# Nanobody edits against a peptidyl-prolyl cis-trans isomerase

Target, peptidyl-prolyl cis-trans isomerase: MPSGVVVQTLTKGTGPSPKASDSVKVHYRGTLTDGKEFDSSYKRGQPISFPLNRVIPCWTEGVQKMQVGGKAKLTCPAATAYGANGVPGTIPPNATLNFEVELLGIGG

Starting nanobody binder, numbered sequentially along the chain: QVQLQESGGGLVQAGGSLRLSCKASGITISDYPMTWYRQAPGKERELVALINTLGSILTVDSVKGRFTISRDNVQNTVYLEMNNLKPEDTAVYYCNARHIILNVEYWGQGTQVTVSS

Modelled complex:
Amino acid sequence: MPSGVVVQTLTKGTGPSPKASDSVKVHYRGTLTDGKEFDSSYKRGQPISFPLNRVIPCWTEGVQKMQVGGKAKLTCPAATAYGANGVPGTIPPNATLNFEVELLGIGG
Amino acid sequence: QVQLQESGGGLVQAGGSLRLSCKASGITISDYPMTWYRQAPGKERELVALINTLGSILTVDSVKGRFTISRDNVQNTVYLEMNNLKPEDTAVYYCNARHIILNVEYWGQGTQVTVSS
């Protein structure tokens, strides 16, 4: 993709793909390029819903390529996530982020 | 409406203890990395302690062993237990919530901590 976002399908879903205007219900885990985990909905035991037009650009772009019932690995260049600023204590400056995303539904 | 409300600050003598609270409304704190920052007069705001969504804790070296961050998901409240306080801990302490996936960040108004010698 021109943004540098990479979507690697792990499980192909059978349902529809969301649009940017949709909310999506997901499980996910996020890791730095060294494998350090910084977030996981699986560890909290509950899926979570996000409005796709109000998340980091990597997710806005990448999750639209998925189908409901599917799972993918998103590779997020820093420019599509937190850039040079990062998130203090959590995401280093200029970090590429990896997410495993399981798309459970559209509309919440 | 999202609100973070700090409390528990005040005047304390060196060597004393305070417990700061940050009560959240409008968000579920278990979904957010929660951070305490402080800003002393004439200095830049600095991170003090963080608890992420996985329960992992980061505490800066200057307060390690003296300050402890924790959270109570039932009360939707984050705490900063401050022990063995020093005059250099004097600052306004701010609670911060920043979601890693959503493009949002919230700040409290701050609570003053003053440590006298």

All structures and binding changes were predicted by computation, and none was confirmed by measurement.

## CDR1 and CDR2 at the rim

The first candidate was Ser30Asp/Asp31Glu/Leu58Arg. In the binder, Ser30 had grazed target Arg44, Asp31 had formed a salt bridge with that arginine and touched target Ile48, and Leu58 had rested on target Gly89. The variant was predicted to bind more strongly than the starting design and became the reference, the design on which further edits were made. Binder Glu31 kept the Ile48 contact without the salt bridge, Asp30 and Arg58 kept their predecessors' contacts, and His99 gained a backbone hydrogen bond to target Tyr82. No single edit could be credited.

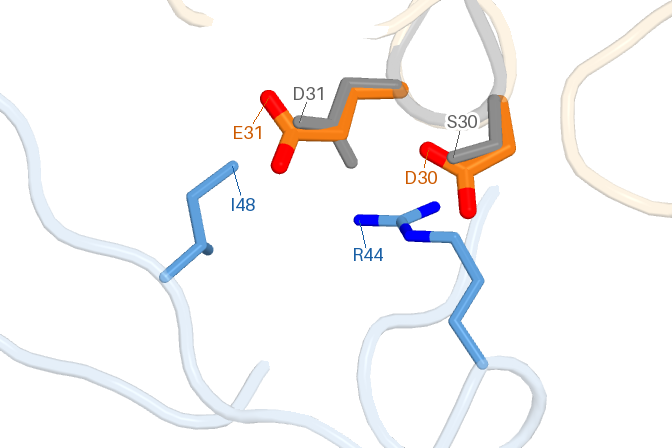
Asp31Glu and Ser30Asp near target Arg44 and Ile48, with old side chains in gray, new ones in orange and target residues in blue. In every panel, a dashed line is a polar contact in that particular model; the text follows the consensus of the predictions, so the two can differ.

## CDR3 beside target Tyr82 and Val87

Arg98His replaced an arginine that lay against target Tyr82 and Val87. The predicted effect was about neutral for binding, and the reference stayed. Binder His98 touched only Val87, suggesting that the arginine's charge and longer reach brought little net benefit.

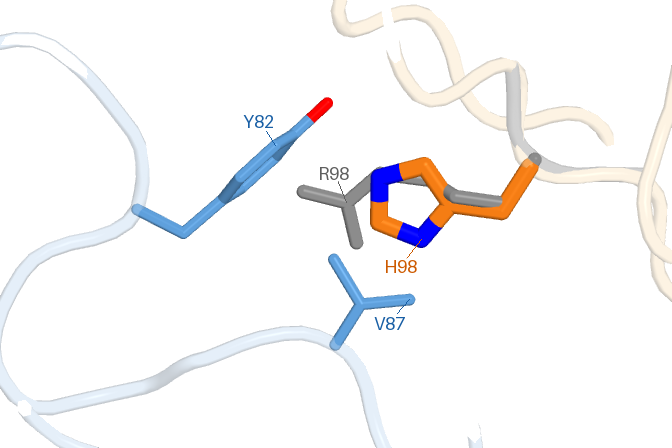
Arg98His beside target Tyr82 and Val87.

Arg98His/Ile100Met paired the same edit with one at binder Ile100, which touched target Phe38, Val87, Thr90 and Ile91 and made a backbone hydrogen bond to Tyr82. Predicted binding went up sharply, and both edits entered the reference. Binder Met100 kept those contacts and also lay against target Asp39 and Tyr82. Elsewhere, binder Arg58 gained a hydrogen bond to the target's Gly89 backbone, while binder His99 lost its bond to Tyr82. Since Arg98His alone had been neutral, the gain probably came from the flexible, unbranched methionine fitting this mostly hydrophobic surface, at least alongside His98.

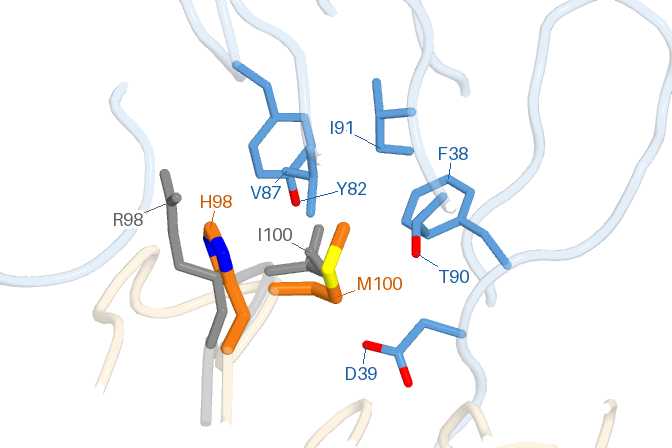
Ile100Met and Arg98His with target Phe38, Asp39, Tyr82, Val87, Thr90 and Ile91.

## Along target Phe38, Asp39 and Arg44

Asn52Thr changed a CDR2 residue that only brushed target Phe38. The variant was predicted to bind less strongly than the reference and was dropped. Binder Thr52 had no stable target contact, and Met100 lost contact with target Asp39, so the asparagine may have helped position its neighbors.

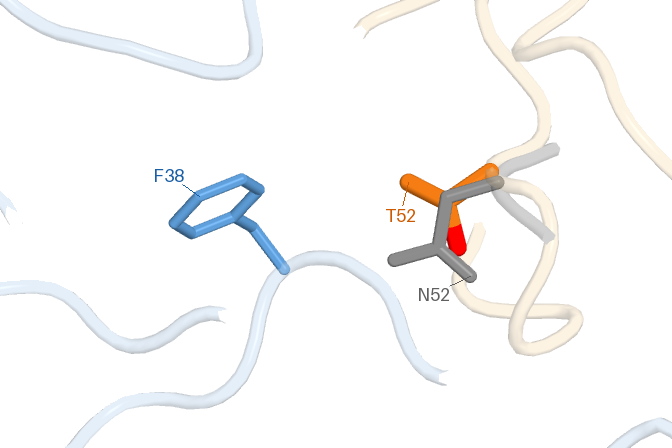
Asn52Thr near target Phe38.

Asp30Glu lengthened an acidic side chain that rested against target Arg44. Its computed effect on binding was roughly neutral, and it was not adopted. Binder Glu30 met the arginine only lightly, but it preserved the negative charge, which may have made the two residues interchangeable.

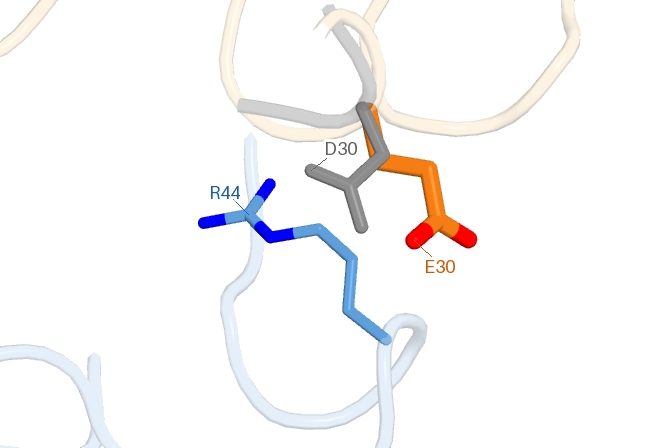
Asp30Glu near target Arg44.

In Glu31Asp/Thr53Pro, the old glutamate had touched target Ile48 and the threonine had hydrogen-bonded to target Asp39. Predicted binding went down steeply, and the reference stood. Binder Asp31 traded Ile48 for a salt bridge with target Arg44, Pro53 made only glancing contacts, and Met100 came away from target Asp39. Proline has no hydroxyl and constrains the backbone, a plausible cost, although the two edits were not separated.

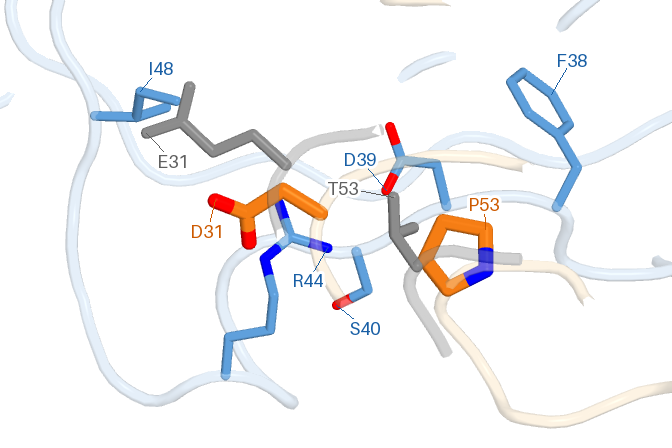
Thr53Pro and Glu31Asp with target Phe38, Asp39, Ser40, Arg44 and Ile48.

## The aromatic pocket and its surroundings

Met100Leu altered the binder residue spanning target Phe38, Asp39, Tyr82, Val87, Thr90 and Ile91. The variant was expected to bind about as strongly as the reference, which kept methionine. Leucine no longer lay against Tyr82 or Ile91, but retained the other contacts and the backbone hydrogen bond to Tyr82. A hydrophobic side chain of similar size, unbranched next to the backbone, apparently sufficed.

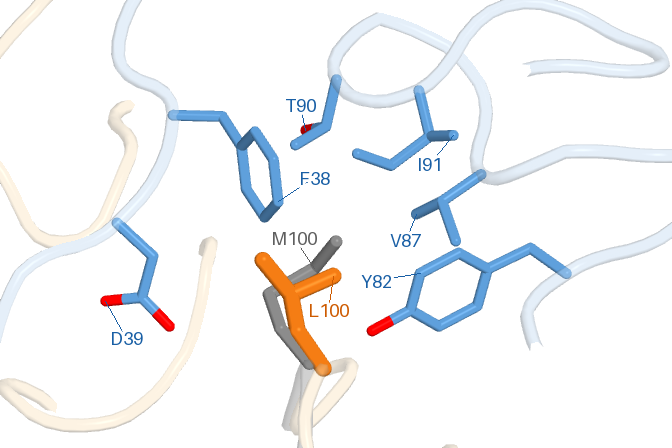
Met100Leu among target Phe38, Asp39, Tyr82, Val87, Thr90 and Ile91.

His98Phe/Ile101Trp enlarged two CDR3 residues. The histidine had touched target Val87, while the isoleucine had sat in a pocket of target Tyr28, Phe50, Val55, Trp59 and Phe99, its backbone hydrogen-bonded to that of Ile56. The predicted effect was highly unfavorable for binding, and neither edit was kept. The binder could not be placed reliably, so no contacts explained the result. Tryptophan may have been too bulky for the pocket.

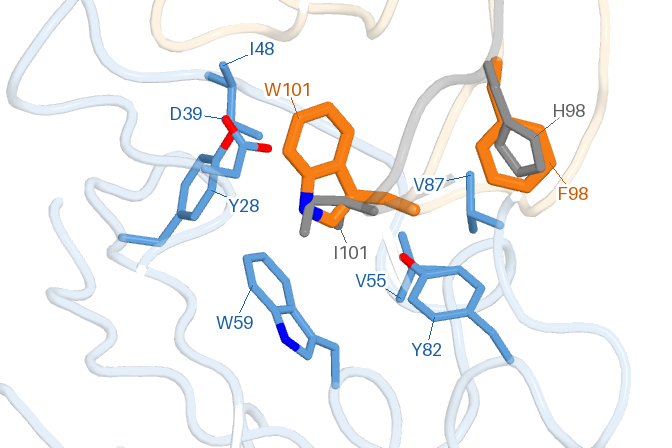
Ile101Trp and His98Phe with target residues including Tyr28, Val55, Trp59, Tyr82 and Val87.

Asp30Glu/Leu50Pro/His98Tyr changed residues touching target Arg44, Gly89 and Val87, respectively. Computed binding fell a long way, and the candidate was set aside. Each new residue kept its partner, but binder Arg58 lost its hold on target Gly89, and binder Met100 lost target Asp39. Asp30Glu had been neutral alone, which pointed toward the other edits. Proline might have distorted the strand leading into CDR2, though a cost from tyrosine remained possible.

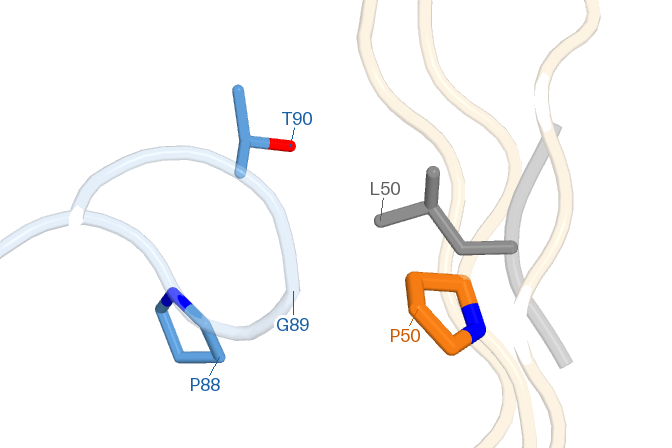
Leu50Pro beside target Pro88, Gly89 and Thr90.

Leu50Asp/Thr53Lys/Ile101Gly replaced the leucine on target Gly89, the threonine bonded to target Asp39 and the isoleucine in the pocket. The variant was predicted to bind far less strongly than the reference and was discarded. No dependable arrangement of the complex emerged. Glycine would have left the hydrophobic pocket empty, a likely penalty that could not be distinguished from the effects of two new charges.

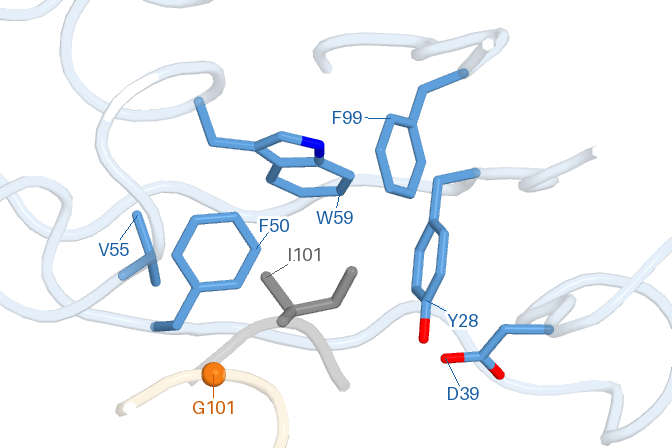
Ile101Gly with target Tyr28, Asp39, Phe50, Val55, Trp59 and Phe99.

Leu102Val shortened a CDR3 side chain lying against target Phe50. The modelled effect was unfavorable for binding, so leucine stayed. Valine still touched Phe50, and the contacts offered no clear explanation. It may have covered the aromatic ring less fully.

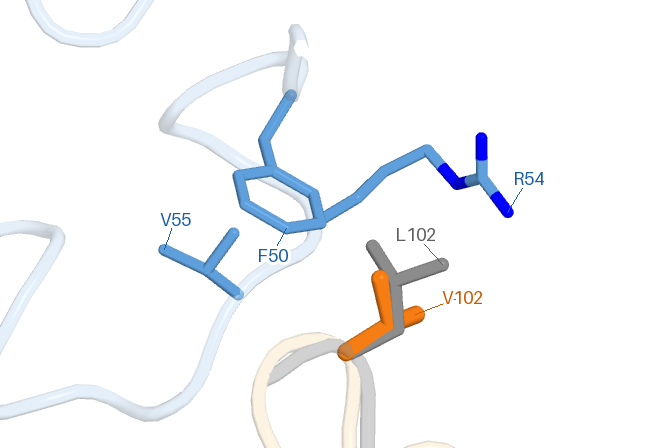
Leu102Val near target Phe50, Arg54 and Val55.

Asp30Glu/Thr53Ser/Met100Val edited the binder's contact with target Arg44, its hydrogen bond to target Asp39 and its broadly engaged methionine. Predicted binding dropped sharply, and the reference was unchanged. The first two interactions survived, but binder Val100 lost side-chain contact with target Tyr82, Val87, Thr90 and Ile91. Valine's short reach was a likely cause, though it was not tested alone. Like the original isoleucine, it also branches next to the backbone.

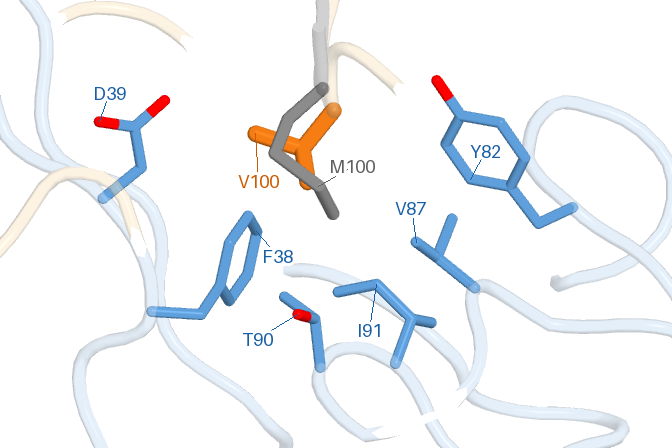
Met100Val with target Phe38, Asp39, Tyr82, Val87, Thr90 and Ile91.

## CDR1 facing target Thr90

Pro33Leu replaced a proline that had no consistent contact with the target. The variant was predicted to bind more strongly than the reference and took its place. Binder Leu33 reached target Thr90, which binder Met100 gave up. New hydrogen bonds joined the backbone of binder Asp30 to target Arg44, and binder Thr53 to the backbone of target Ser40. Leucine probably supplied useful nonpolar contact, and removing proline may also have let the loops settle differently.

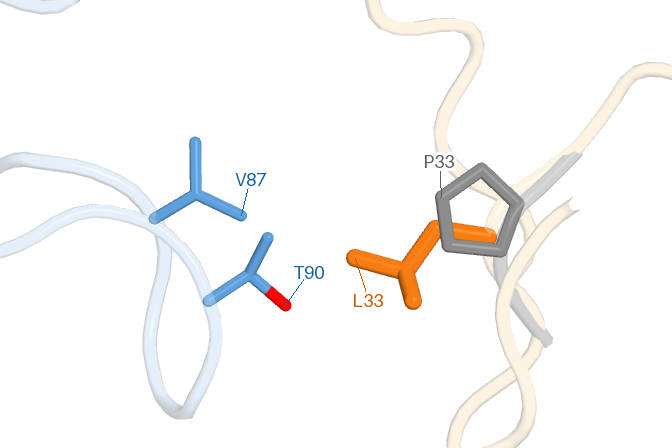
Pro33Leu near target Val87 and Thr90.

## CDR3 around target Phe50

In Leu33Tyr/His99Val/Leu102Phe, the first old residue had touched target Thr90, and the other two had touched target Phe50. The computed effect was strongly unfavorable for binding, and no edit was carried forward. The binder's placement was too uncertain to interpret. Two larger aromatic side chains could have crowded the interface, or the loss of histidine could have disturbed CDR3.

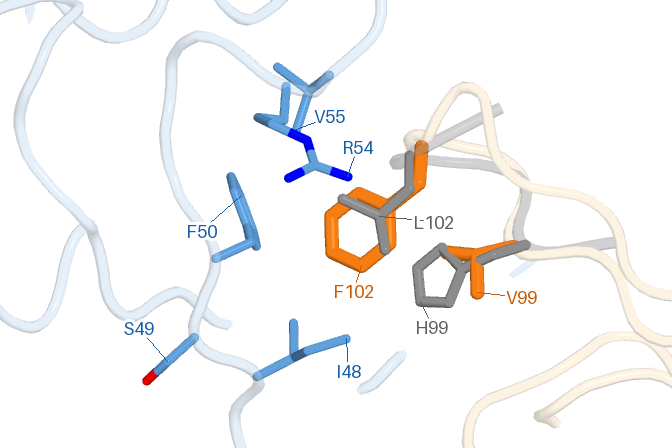
Leu102Phe and His99Val with target Ile48, Ser49, Phe50, Arg54 and Val55.

Ile101Asp put an acid in place of the isoleucine surrounded by target Tyr28, Phe50, Val55, Trp59 and Phe99. Predicted binding went far down, and isoleucine was retained. Binder Asp101 kept the backbone bond to target Ile56 and gained a hydrogen bond to Tyr28. However, it lost target Val55, Trp59 and Phe99 and sat close to the target's negatively charged Asp39. The new bond apparently could not offset lost hydrophobic contact, repulsion and the cost of taking a charge out of water.

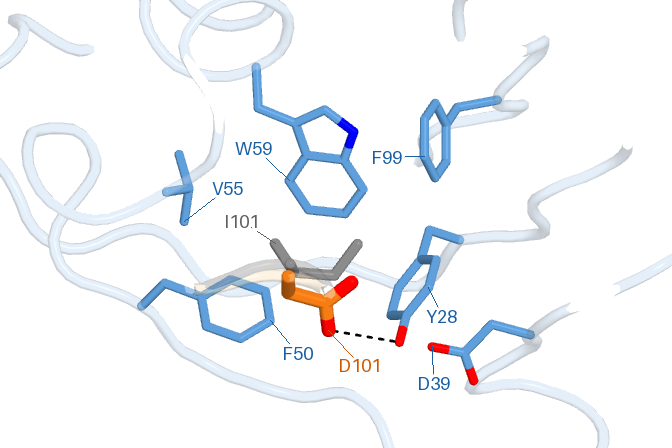
Ile101Asp among target Tyr28, Asp39, Phe50, Val55, Trp59 and Phe99.

## CDR2 and the flanks of CDR3

Asn52Arg/Thr53Gly/Arg58Glu changed three CDR2 residues. The asparagine had skimmed target Glu37 and Phe38, the threonine had hydrogen-bonded to target Asp39 and Ser40, and the arginine had bonded to the target's Gly89 backbone. The variant was expected to bind less strongly than the reference and was not kept. Binder Arg52 formed hydrogen bonds to target Gly89 and Thr90, but binder Gly53 had no lasting contact and Glu58 only grazed target Gly89. The new bonds seemingly did not make up for those removed.

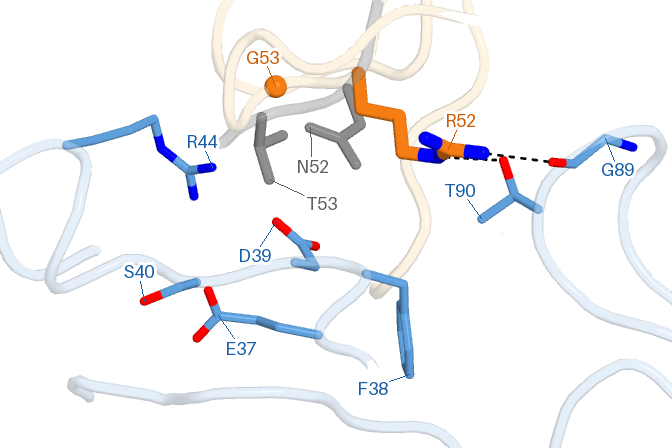
Asn52Arg and Thr53Gly with target residues including Phe38, Asp39, Ser40, Gly89 and Thr90.

Leu50Met/Asn103Leu replaced a leucine on target Gly89 and an asparagine against target Ile56 and Tyr82. The predicted effect was very unfavorable for binding, leaving the reference in place. Binder Met50 still touched Gly89. Binder Leu103 left Tyr82 and lay along target Arg54, Val55 and Ile56, with a backbone bond to Arg54. Elsewhere, binder Asp30 and Thr53 each lost a hydrogen bond, and Met100 lost target Val87. Local gains may have shifted the whole binder, though neither edit was isolated.

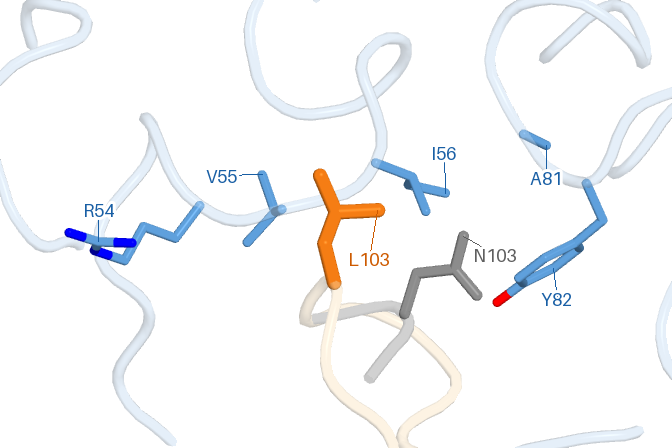
Asn103Leu with target Arg54, Val55, Ile56, Ala81 and Tyr82.

Leu50Ile/Thr53Asn/His98Phe altered the leucine on target Gly89, the threonine bonded to target Asp39 and Ser40, and the histidine on target Val87. Modelled binding went down, and the edits were dropped. Binder Ile50 kept its contact, Asn53 bonded to target Asp39 and Arg44 but not Ser40, and binder Phe98 added target Tyr82. Binder Met100 gained target Thr90 but lost Asp39 and Val87, and binder Asn103 lost target Tyr82. This CDR3 rearrangement may have outweighed the additions, but could not be traced to one edit.

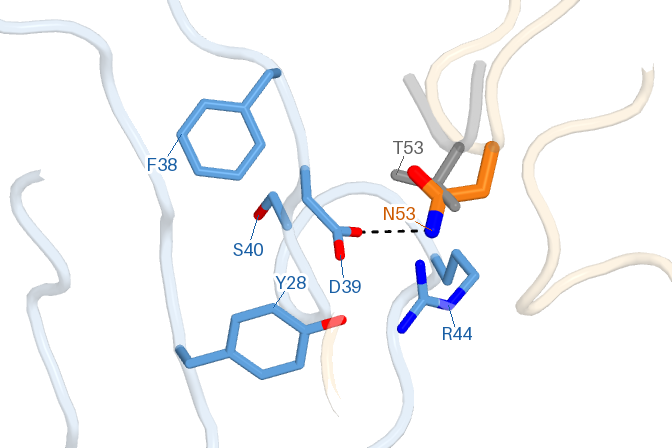
Thr53Asn with target Tyr28, Phe38, Asp39, Ser40 and Arg44.

## The whole interface

The best design carried Ser30Asp/Asp31Glu/Pro33Leu/Leu58Arg/Arg98His/Ile100Met. It was predicted to bind far more strongly than the starting nanobody, and its interface was modelled with confidence.

Final sequence: QVQLQESGGGLVQAGGSLRLSCKASGITIDEYLMTWYRQAPGKERELVALINTLGSIRTVDSVKGRFTISRDNVQNTVYLEMNNLKPEDTAVYYCNAHHMILNVEYWGQGTQVTVSS

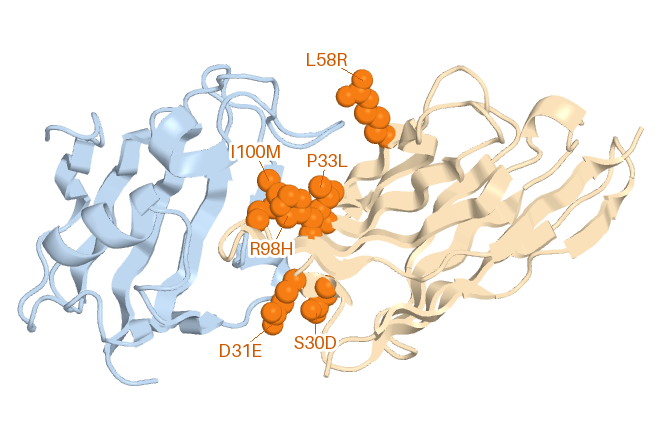
The whole final complex, with the target in pale blue, the binder in pale orange and side chains that differ from the start as orange spheres.

The predictions favored a hydrophobic CDR3 core on the binder: Ile101 in the target's aromatic pocket, methionine or leucine at position 100 against target Phe38 and Val87, and leucine over valine at position 102 on target Phe50. Backbone hydrogen bonds to target Ile56 and Tyr82 accompanied this core.

Around it, they favored binder Leu33 against target Thr90, and asparagine over threonine at binder position 52. The best design also had an acid at binder position 30 near target Arg44, binder Thr53 bonded to target Asp39 and Ser40, and binder Leu50 and Arg58 on target Gly89, though evidence for their importance came from combined edits.

The clearest thing to avoid was a negative charge at binder position 101. Combinations containing glycine or tryptophan there, valine at 100, leucine at 103, or proline at 50 or 53 also had much weaker predicted binding. Added hydrogen bonds did not rescue candidates that gave up the pocket's hydrophobic contacts or the existing CDR2 bonds.